# Reading a nanobody interface on a phage portal protein

How can a nanobody grip a surface where greasy side chains lie among charges and exposed backbone? Covering nonpolar groups releases water, but a buried polar group needs a new partner. This is the problem posed by our site on a Paenibacillus phage portal protein, or possibly one domain of it.

Target sequence: MKLYPASIGVVNVEEIKQGIAKRLKELFPAASVYTEQVEQGFTKPAFFVRQTEGAQKHVMNRRYIRTGTFDIAYFPVPGSSQLIRDCETVRDTLYERLELIPWEGHTYRSSGMRYTLADNVLHFYVSFEVHVMRPKEAVPTMRNLVQEEHIRHD

Starting nanobody: QVQLVESGGGSVQAGGSLRLSCAASGNISNILAMGWFRQGPGKEREGVASIITSDGSTYYTDSVKGRFTISQDNAKNTIYLQMNSLKPEDTAMYFCAGTSRILMKPLDPDEYDYWGRGTQVTVSS

The predicted pose of the binder on its target:
Amino acid sequence: MKLYPASIGVVNVEEIKQGIAKRLKELFPAASVYTEQVEQGFTKPAFFVRQTEGAQKHVMNRRYIRTGTFDIAYFPVPGSSQLIRDCETVRDTLYERLELIPWEGHTYRSSGMRYTLADNVLHFYVSFEVHVMRPKEAVPTMRNLVQEEHIRHD
Amino acid sequence: QVQLVESGGGSVQAGGSLRLSCAASGNISNILAMGWFRQGPGKEREGVASIITSDGSTYYTDSVKGRFTISQDNAKNTIYLQMNSLKPEDTAMYFCAGTSRILMKPLDPDEYDYWGRGTQVTVSS
């Protein structure tokens, strides 16, 4: 049985989202990057980064797997003759450059990527799995049960 | 179509200054970045300075930092290159360029689609 060092890692949706946003701005300086909803029109070309799915699964004892999937929506310049080429460049670059996302001393590894292209919008989906160890609960007597704690879904 | 017209080139002694202008016309609403590139005798074309049209972010090659300044005047659809403290090694044909493509390397000439005819800058020692 192998125990991974990432058992202490805290899956922070905001950290992964901000790490993705930073990578996108570094890769595509002419594009705007949004991580929050915008009430009015936004400048194109643009990326929007949001979490679309999350889950947690108990493995054994205090060990859990927390997963999250992020939608990176790329909105190219409307009517551009470069639209398809730009989407293909973005897609291929994201496949290459999003495998590892560093943020403030942590590194998040992707567990899967896929894309769709519809209505002139590229949706690039990247997923992450993190092993989480819940704190050991204090045991008031020698024969008490090991208490299992559930983490709310993000 | 996009047309780019450079002006302001010429001859100057080392230590002098020149200001280049590049006026853009045509279907310019889709231009994401503009920049200045140069090609000296027997050398490859290299990026000098570029600017992101939407937010004004600027990029410079190391050899011109602190001496050259790129700027834009959106009302005139024009970018400028103020060149101070000129050196003989700055001698080159200077080209204005623009791109409508998603930009990854702001100083890479291969990422730019529209080019002016160039203006000569000569710096004598």

Numbering runs sequentially along each chain, without an antibody scheme, and mutations always belong to the binder. All structures and binding outcomes here are computed, not measured.

At the start, the binder's CDR3 places I102 against target F28, Y74, D86 and V90, and P106 against target P29. In CDR2, I52 touches target A30.

## 1. S54N+S100T+E111S

Tighter or looser predicted binding after S54N+S100T+E111S?

Prediction: Much tighter, so this becomes the working design.

In CDR2, N54 reaches target T43, where serine had no steady contact. T100 and S111 in CDR3 hold no steady contacts. Elsewhere, binder D55 gains a salt bridge to target K25, and binder R101 no longer sits near the like-charged target R85. Better electrostatics may contribute, but no single mutation can be credited.

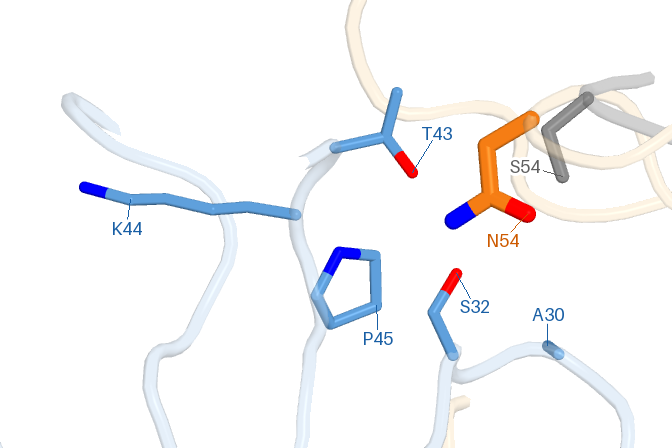
S54N near target S32, T43 and P45, with old side chains gray, new ones orange and target residues blue. Dashes in these pictures mark polar contacts in a single prediction; some don't hold up in repeat predictions, and the text doesn't count them.

## 2. L32G+I52K+I102V

Does L32G+I52K+I102V reduce the modelled affinity?

Prediction: Yes, sharply. The working design stays.

No reliable bound arrangement emerges. Binder L32 (CDR1) had touched target A30 and P45, I52 target P29 and A30, and I102 the patch around target Y74. Shortening side chains while adding a charge plausibly undermines this largely nonpolar packing.

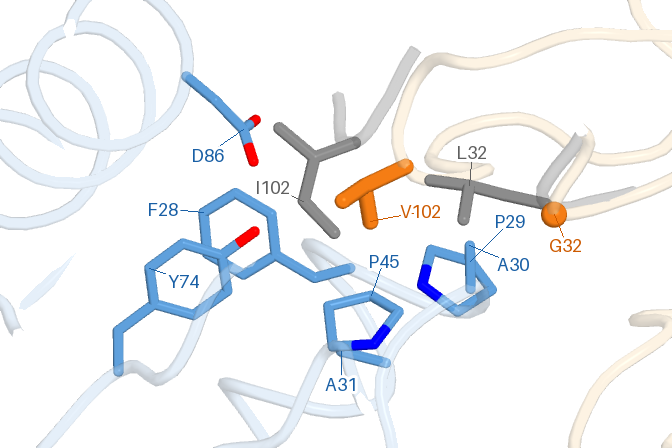
I102V and L32G laid onto the earlier pose, near target F28, P45 and Y74.

## 3. P106I

Should we expect P106I to be a downgrade?

Prediction: Yes, a downgrade, and we keep proline.

Binder P106 rests against target P29, whereas isoleucine finds no lasting contact. Both are nonpolar, so the ring's shape, or its restraint on the CDR3 backbone, probably matters.

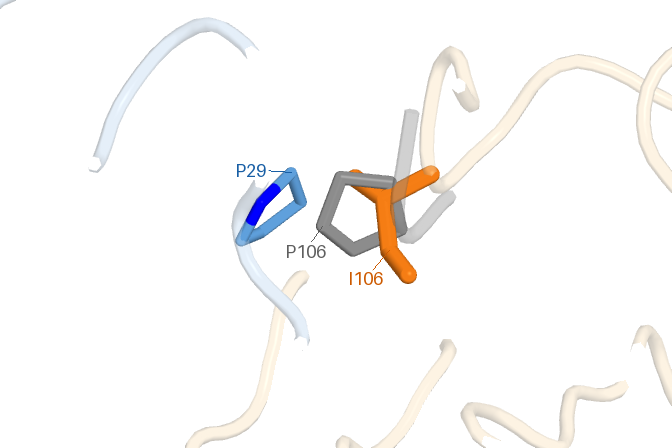
P106I beside target P29.

## 4. I52A

Would I52A make a stronger or weaker predicted binder?

Prediction: Stronger, it seems. It joins the working design.

Alanine keeps the contact with target A30 and gives up target P29. Nearby, binder N54 leaves target T43 and hydrogen-bonds to target S32 and the P45 backbone. Removing bulk may let CDR2 settle closer.

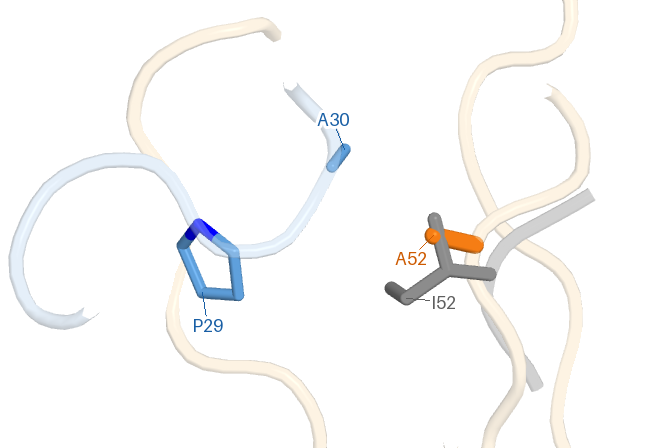
I52A beside target P29 and A30.

## 5. N54T

Is binding computed to tighten or loosen after N54T?

Prediction: It loosens greatly, so asparagine stays.

Binder N54 hydrogen-bonds to target S32 and the backbones of target A30 and P45. With threonine, the nanobody has no convincing placement. Its shorter side chain branches next to the backbone and may fit this spot poorly.

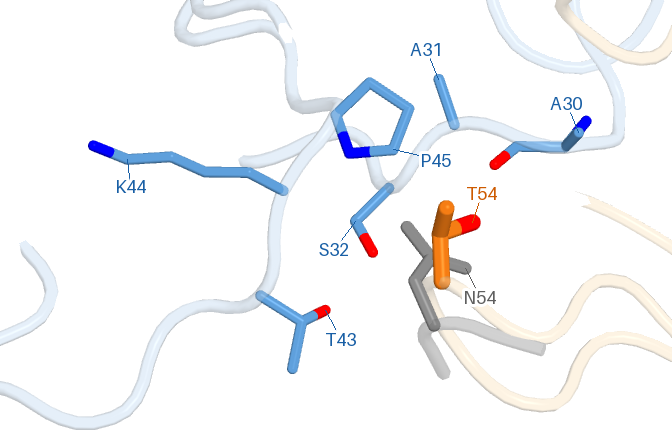
N54T laid onto the earlier pose, near target A30, S32 and P45.

## 6. L32F+Y59V+I102L

Does L32F+Y59V+I102L lower the predicted affinity?

Prediction: Yes, by a lot. We set it aside.

F32 touches target P45, as leucine did. In CDR2, V59 loses tyrosine's packing and backbone hydrogen bond at target P29. L102 keeps target P45 and Y74 and adds F28, but loses D86, T89 and V90. Any of the mutations could contribute.

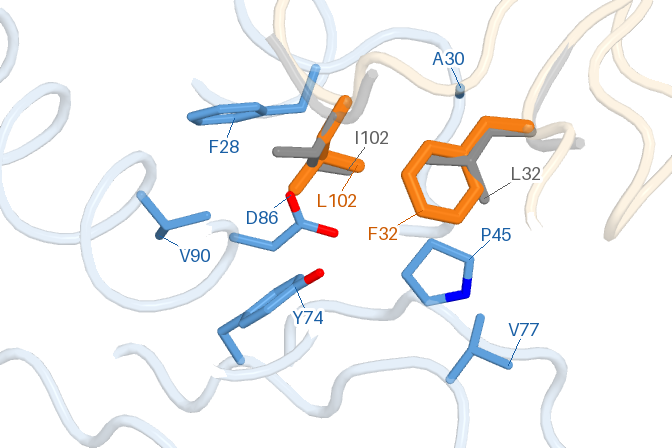
I102L and L32F near target F28, P45, Y74 and V90.

## 7. L32F

Is L32F alone a predicted downgrade?

Prediction: No, essentially a lateral move. Leucine stays.

The ring retains target P45 and also reaches target D86. There appears to be room for it, and this mutation alone does not explain step 6.

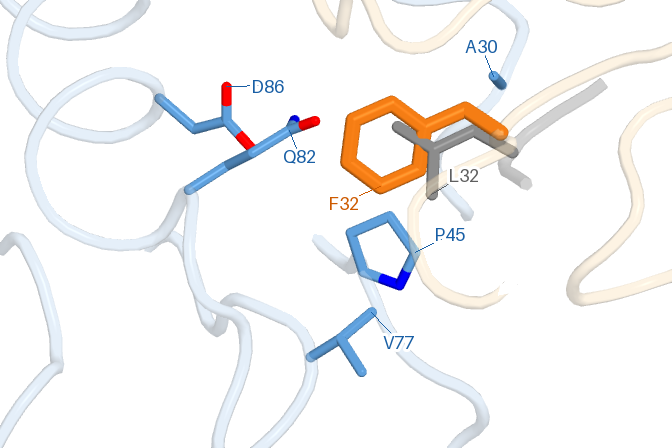
L32F near target P45 and D86.

## 8. Y59M

Would Y59M be a stronger or weaker candidate in the model?

Prediction: Neither; it seems equivalent, and tyrosine stays.

Methionine loses the hold on target P29, and binder D55 loses its salt bridge to target K25. These interactions look dispensable here. Suspicion for step 6 shifts toward I102L, although valine at 59 or the combination could still be responsible.

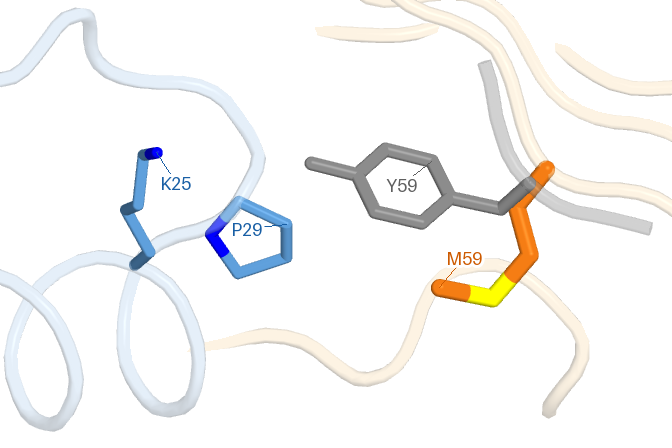
Y59M near target K25 and P29.

## 9. L32D+T100N+P106A

Should we expect tighter or looser binding after L32D+T100N+P106A?

Prediction: Far looser. The working design is unchanged.

The complex becomes too uncertain to read. In the working design, binder L32 meets target P45, T100 hydrogen-bonds to target Q82, and P106 meets target P29. Aspartate is costly to bury against a nonpolar ring, and step 3 already argues for keeping proline, but the effects cannot be separated.

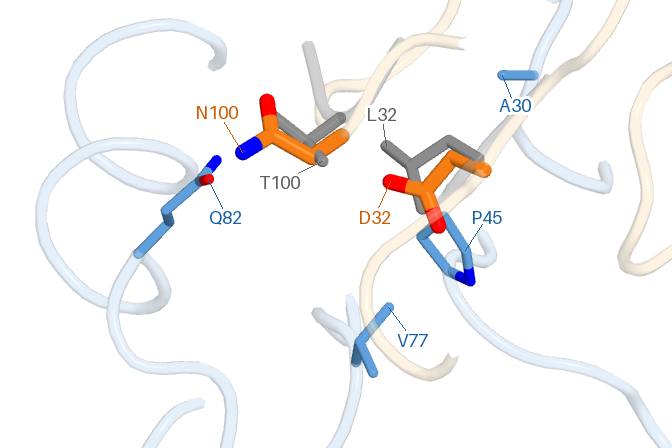
L32D and T100N laid onto the earlier pose, near target P45 and Q82.

## 10. S29A+N30S+Y59F

Does S29A+N30S+Y59F cost computed affinity?

Prediction: Yes, a great deal, so it is dropped.

Binder S29 and N30 in CDR1 only grazed the target around V77, and their replacements make no steady contact. F59 still touches target P29 but lacks the hydroxyl to bond with its backbone. Binder N54, D55 and S57 also lose hydrogen bonds, to target P45, S32 and K25 respectively. That wider CDR2 disturbance may outweigh new CDR3 contacts.

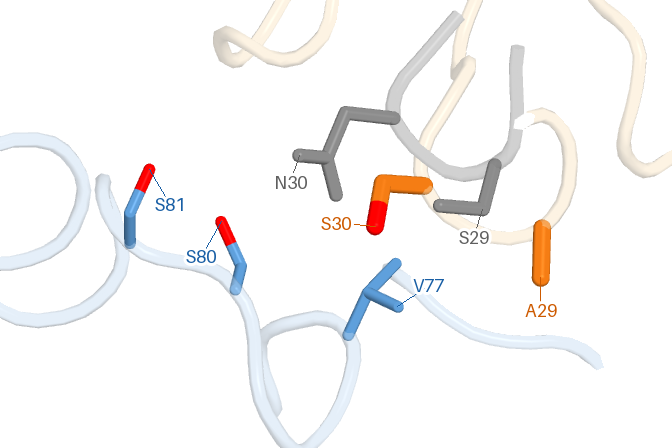
N30S and S29A near target V77, S80 and S81.

## 11. L32I+D55E+S57R

Should L32I+D55E+S57R count as a modelled downgrade?

Prediction: No, it comes out about level, and we do not adopt it.

I32 adds target A30 while keeping P45. E55 trades aspartate's bonds to target K25 and S32 for packing on target A31 and S32. R57 gives up serine's hydrogen bond to target K25 but bonds to the target backbone at P29 and A31. Binder N54 changes partners too, so gains and losses may cancel.

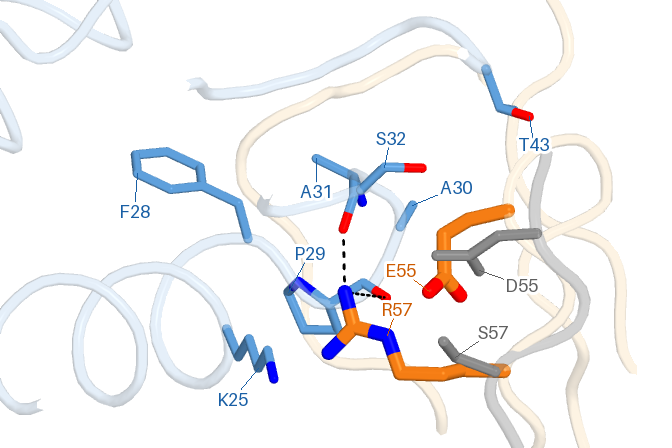
D55E and S57R near target K25, P29, A31 and S32.

## 12. R101D+I102V+L103A

Would R101D+I102V+L103A be predicted stronger or weaker?

Prediction: Much weaker, it seems. We leave it behind.

No dependable docking remains. Binder R101 had no steady contact, but I102 covered the patch around target Y74 and V90, and L103 lay against target F28 and T89. Trimming both probably leaves that surface underfilled, while the new aspartate might repel target D86.

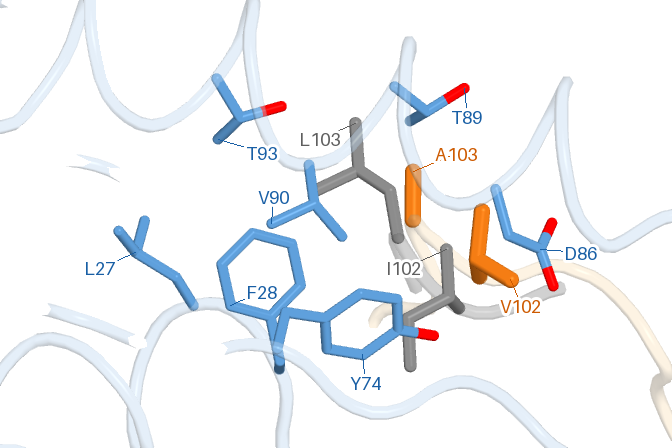
I102V and L103A laid onto the earlier pose, near target F28, Y74, T89 and V90.

## 13. N30M+Y59I+I102W

Tighter or looser modelled binding after N30M+Y59I+I102W?

Prediction: Much looser. The working design holds.

The nanobody has no trustworthy position on the target. Binder N30 was peripheral, and Y59's contacts with target P29 seemed expendable in step 8. That makes tryptophan a reasonable suspect, perhaps too bulky for I102's seat by target Y74, though it is not tested alone.

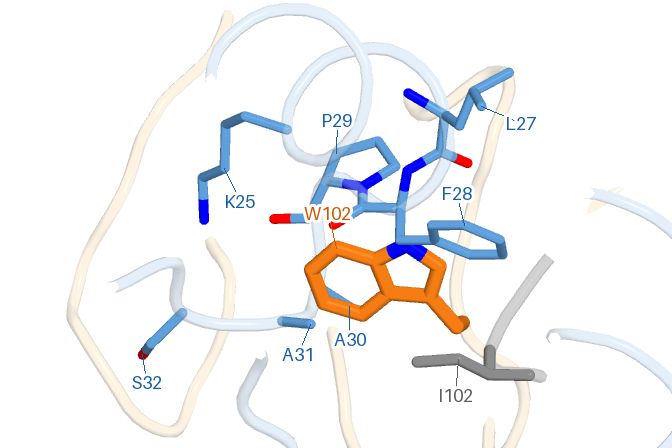
I102W laid onto the earlier pose, with target L27, F28 and P29.

## 14. A33F+N54L+T99S

Does A33F+N54L+T99S reduce the expected affinity?

Prediction: No, affinity seems to increase. This becomes the working design.

In CDR1, alanine only brushed target A30, whereas F33 packs against target P29 and A30. L54 forfeits asparagine's hydrogen bonds and merely skims the target. Position 99 makes no steady contact either way. Binder I102 gains target F28, and L103 gains target L27. Added nonpolar packing may compensate for the lost bonds, though the credit belongs to the combination.

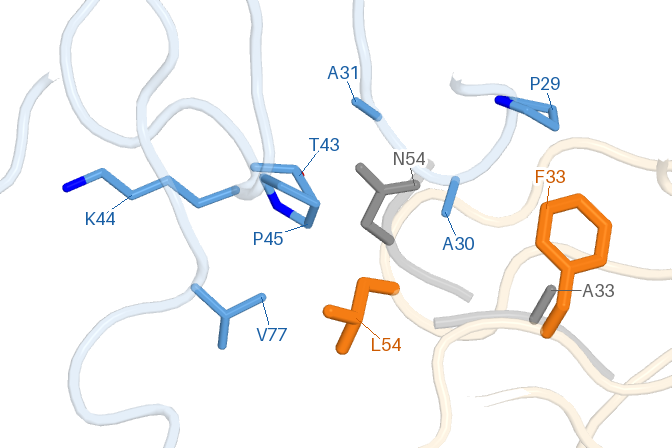
N54L and A33F near target P29, A30, T43 and P45.

## 15. S57R+Y59F+L103I

Is S57R+Y59F+L103I expected to be a downgrade?

Prediction: Yes, a large one. We keep the working design.

R57 exchanges the hydrogen bond to target K25 for bonds to the target backbone at P29 and A31. F59 loses target P29, and I103 trades target L27 for T93. Binder D55's salt bridge and N30's contacts with target S81 and Q82 also go. These scattered losses do not single out a cause.

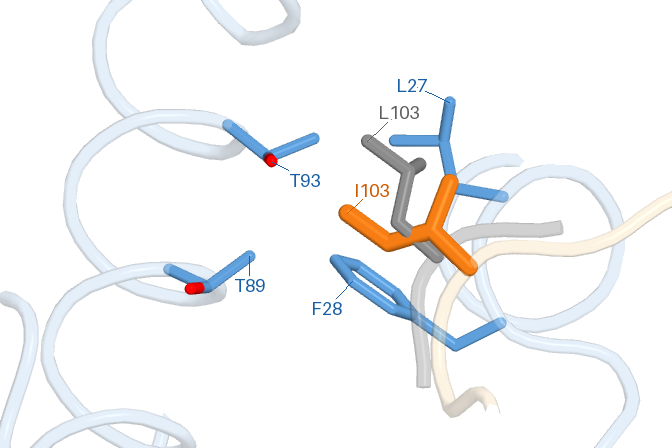
L103I among target L27, F28, T89 and T93.

## What does this target want?

The best design comes from step 14. It carries A33F+I52A+S54L+T99S+S100T+E111S and is predicted to bind far better than the starting nanobody.

Final sequence: QVQLVESGGGSVQAGGSLRLSCAASGNISNILFMGWFRQGPGKEREGVASIATLDGSTYYTDSVKGRFTISQDNAKNTIYLQMNSLKPEDTAMYFCAGSTRILMKPLDPDSYDYWGRGTQVTVSS

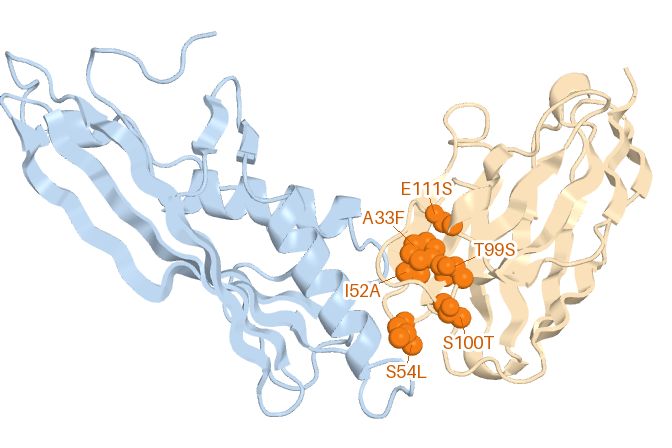
The final complex, with the target pale blue, the binder pale orange and changed side chains as orange spheres.

The predictions favor a nonpolar CDR3 core. Binder I102 lies against target F28, P45, Y74, D86, T89 and V90, with binder L103 on target L27 and F28. Binder M104 bonds backbone to backbone with target L27. Every variant replacing I102 or L103 fares much worse, although always with other mutations present.

Around target P29 and A30, the predictions favor proline at binder 106 and a small residue at 52. Phenylalanine at 33 fits as part of a combination, and 32 accepts leucine, isoleucine or phenylalanine. At the polar rim, binder D55 and S57 meet target K25, while binder N30 and T100 meet target S81 and Q82. The CDR2 part of this rim tolerates some rearrangement.

The predictions argue against threonine at binder 54 and isoleucine at 106. Less directly, they warn against resizing or reshaping I102 and L103, and against putting charges at 32 or 52.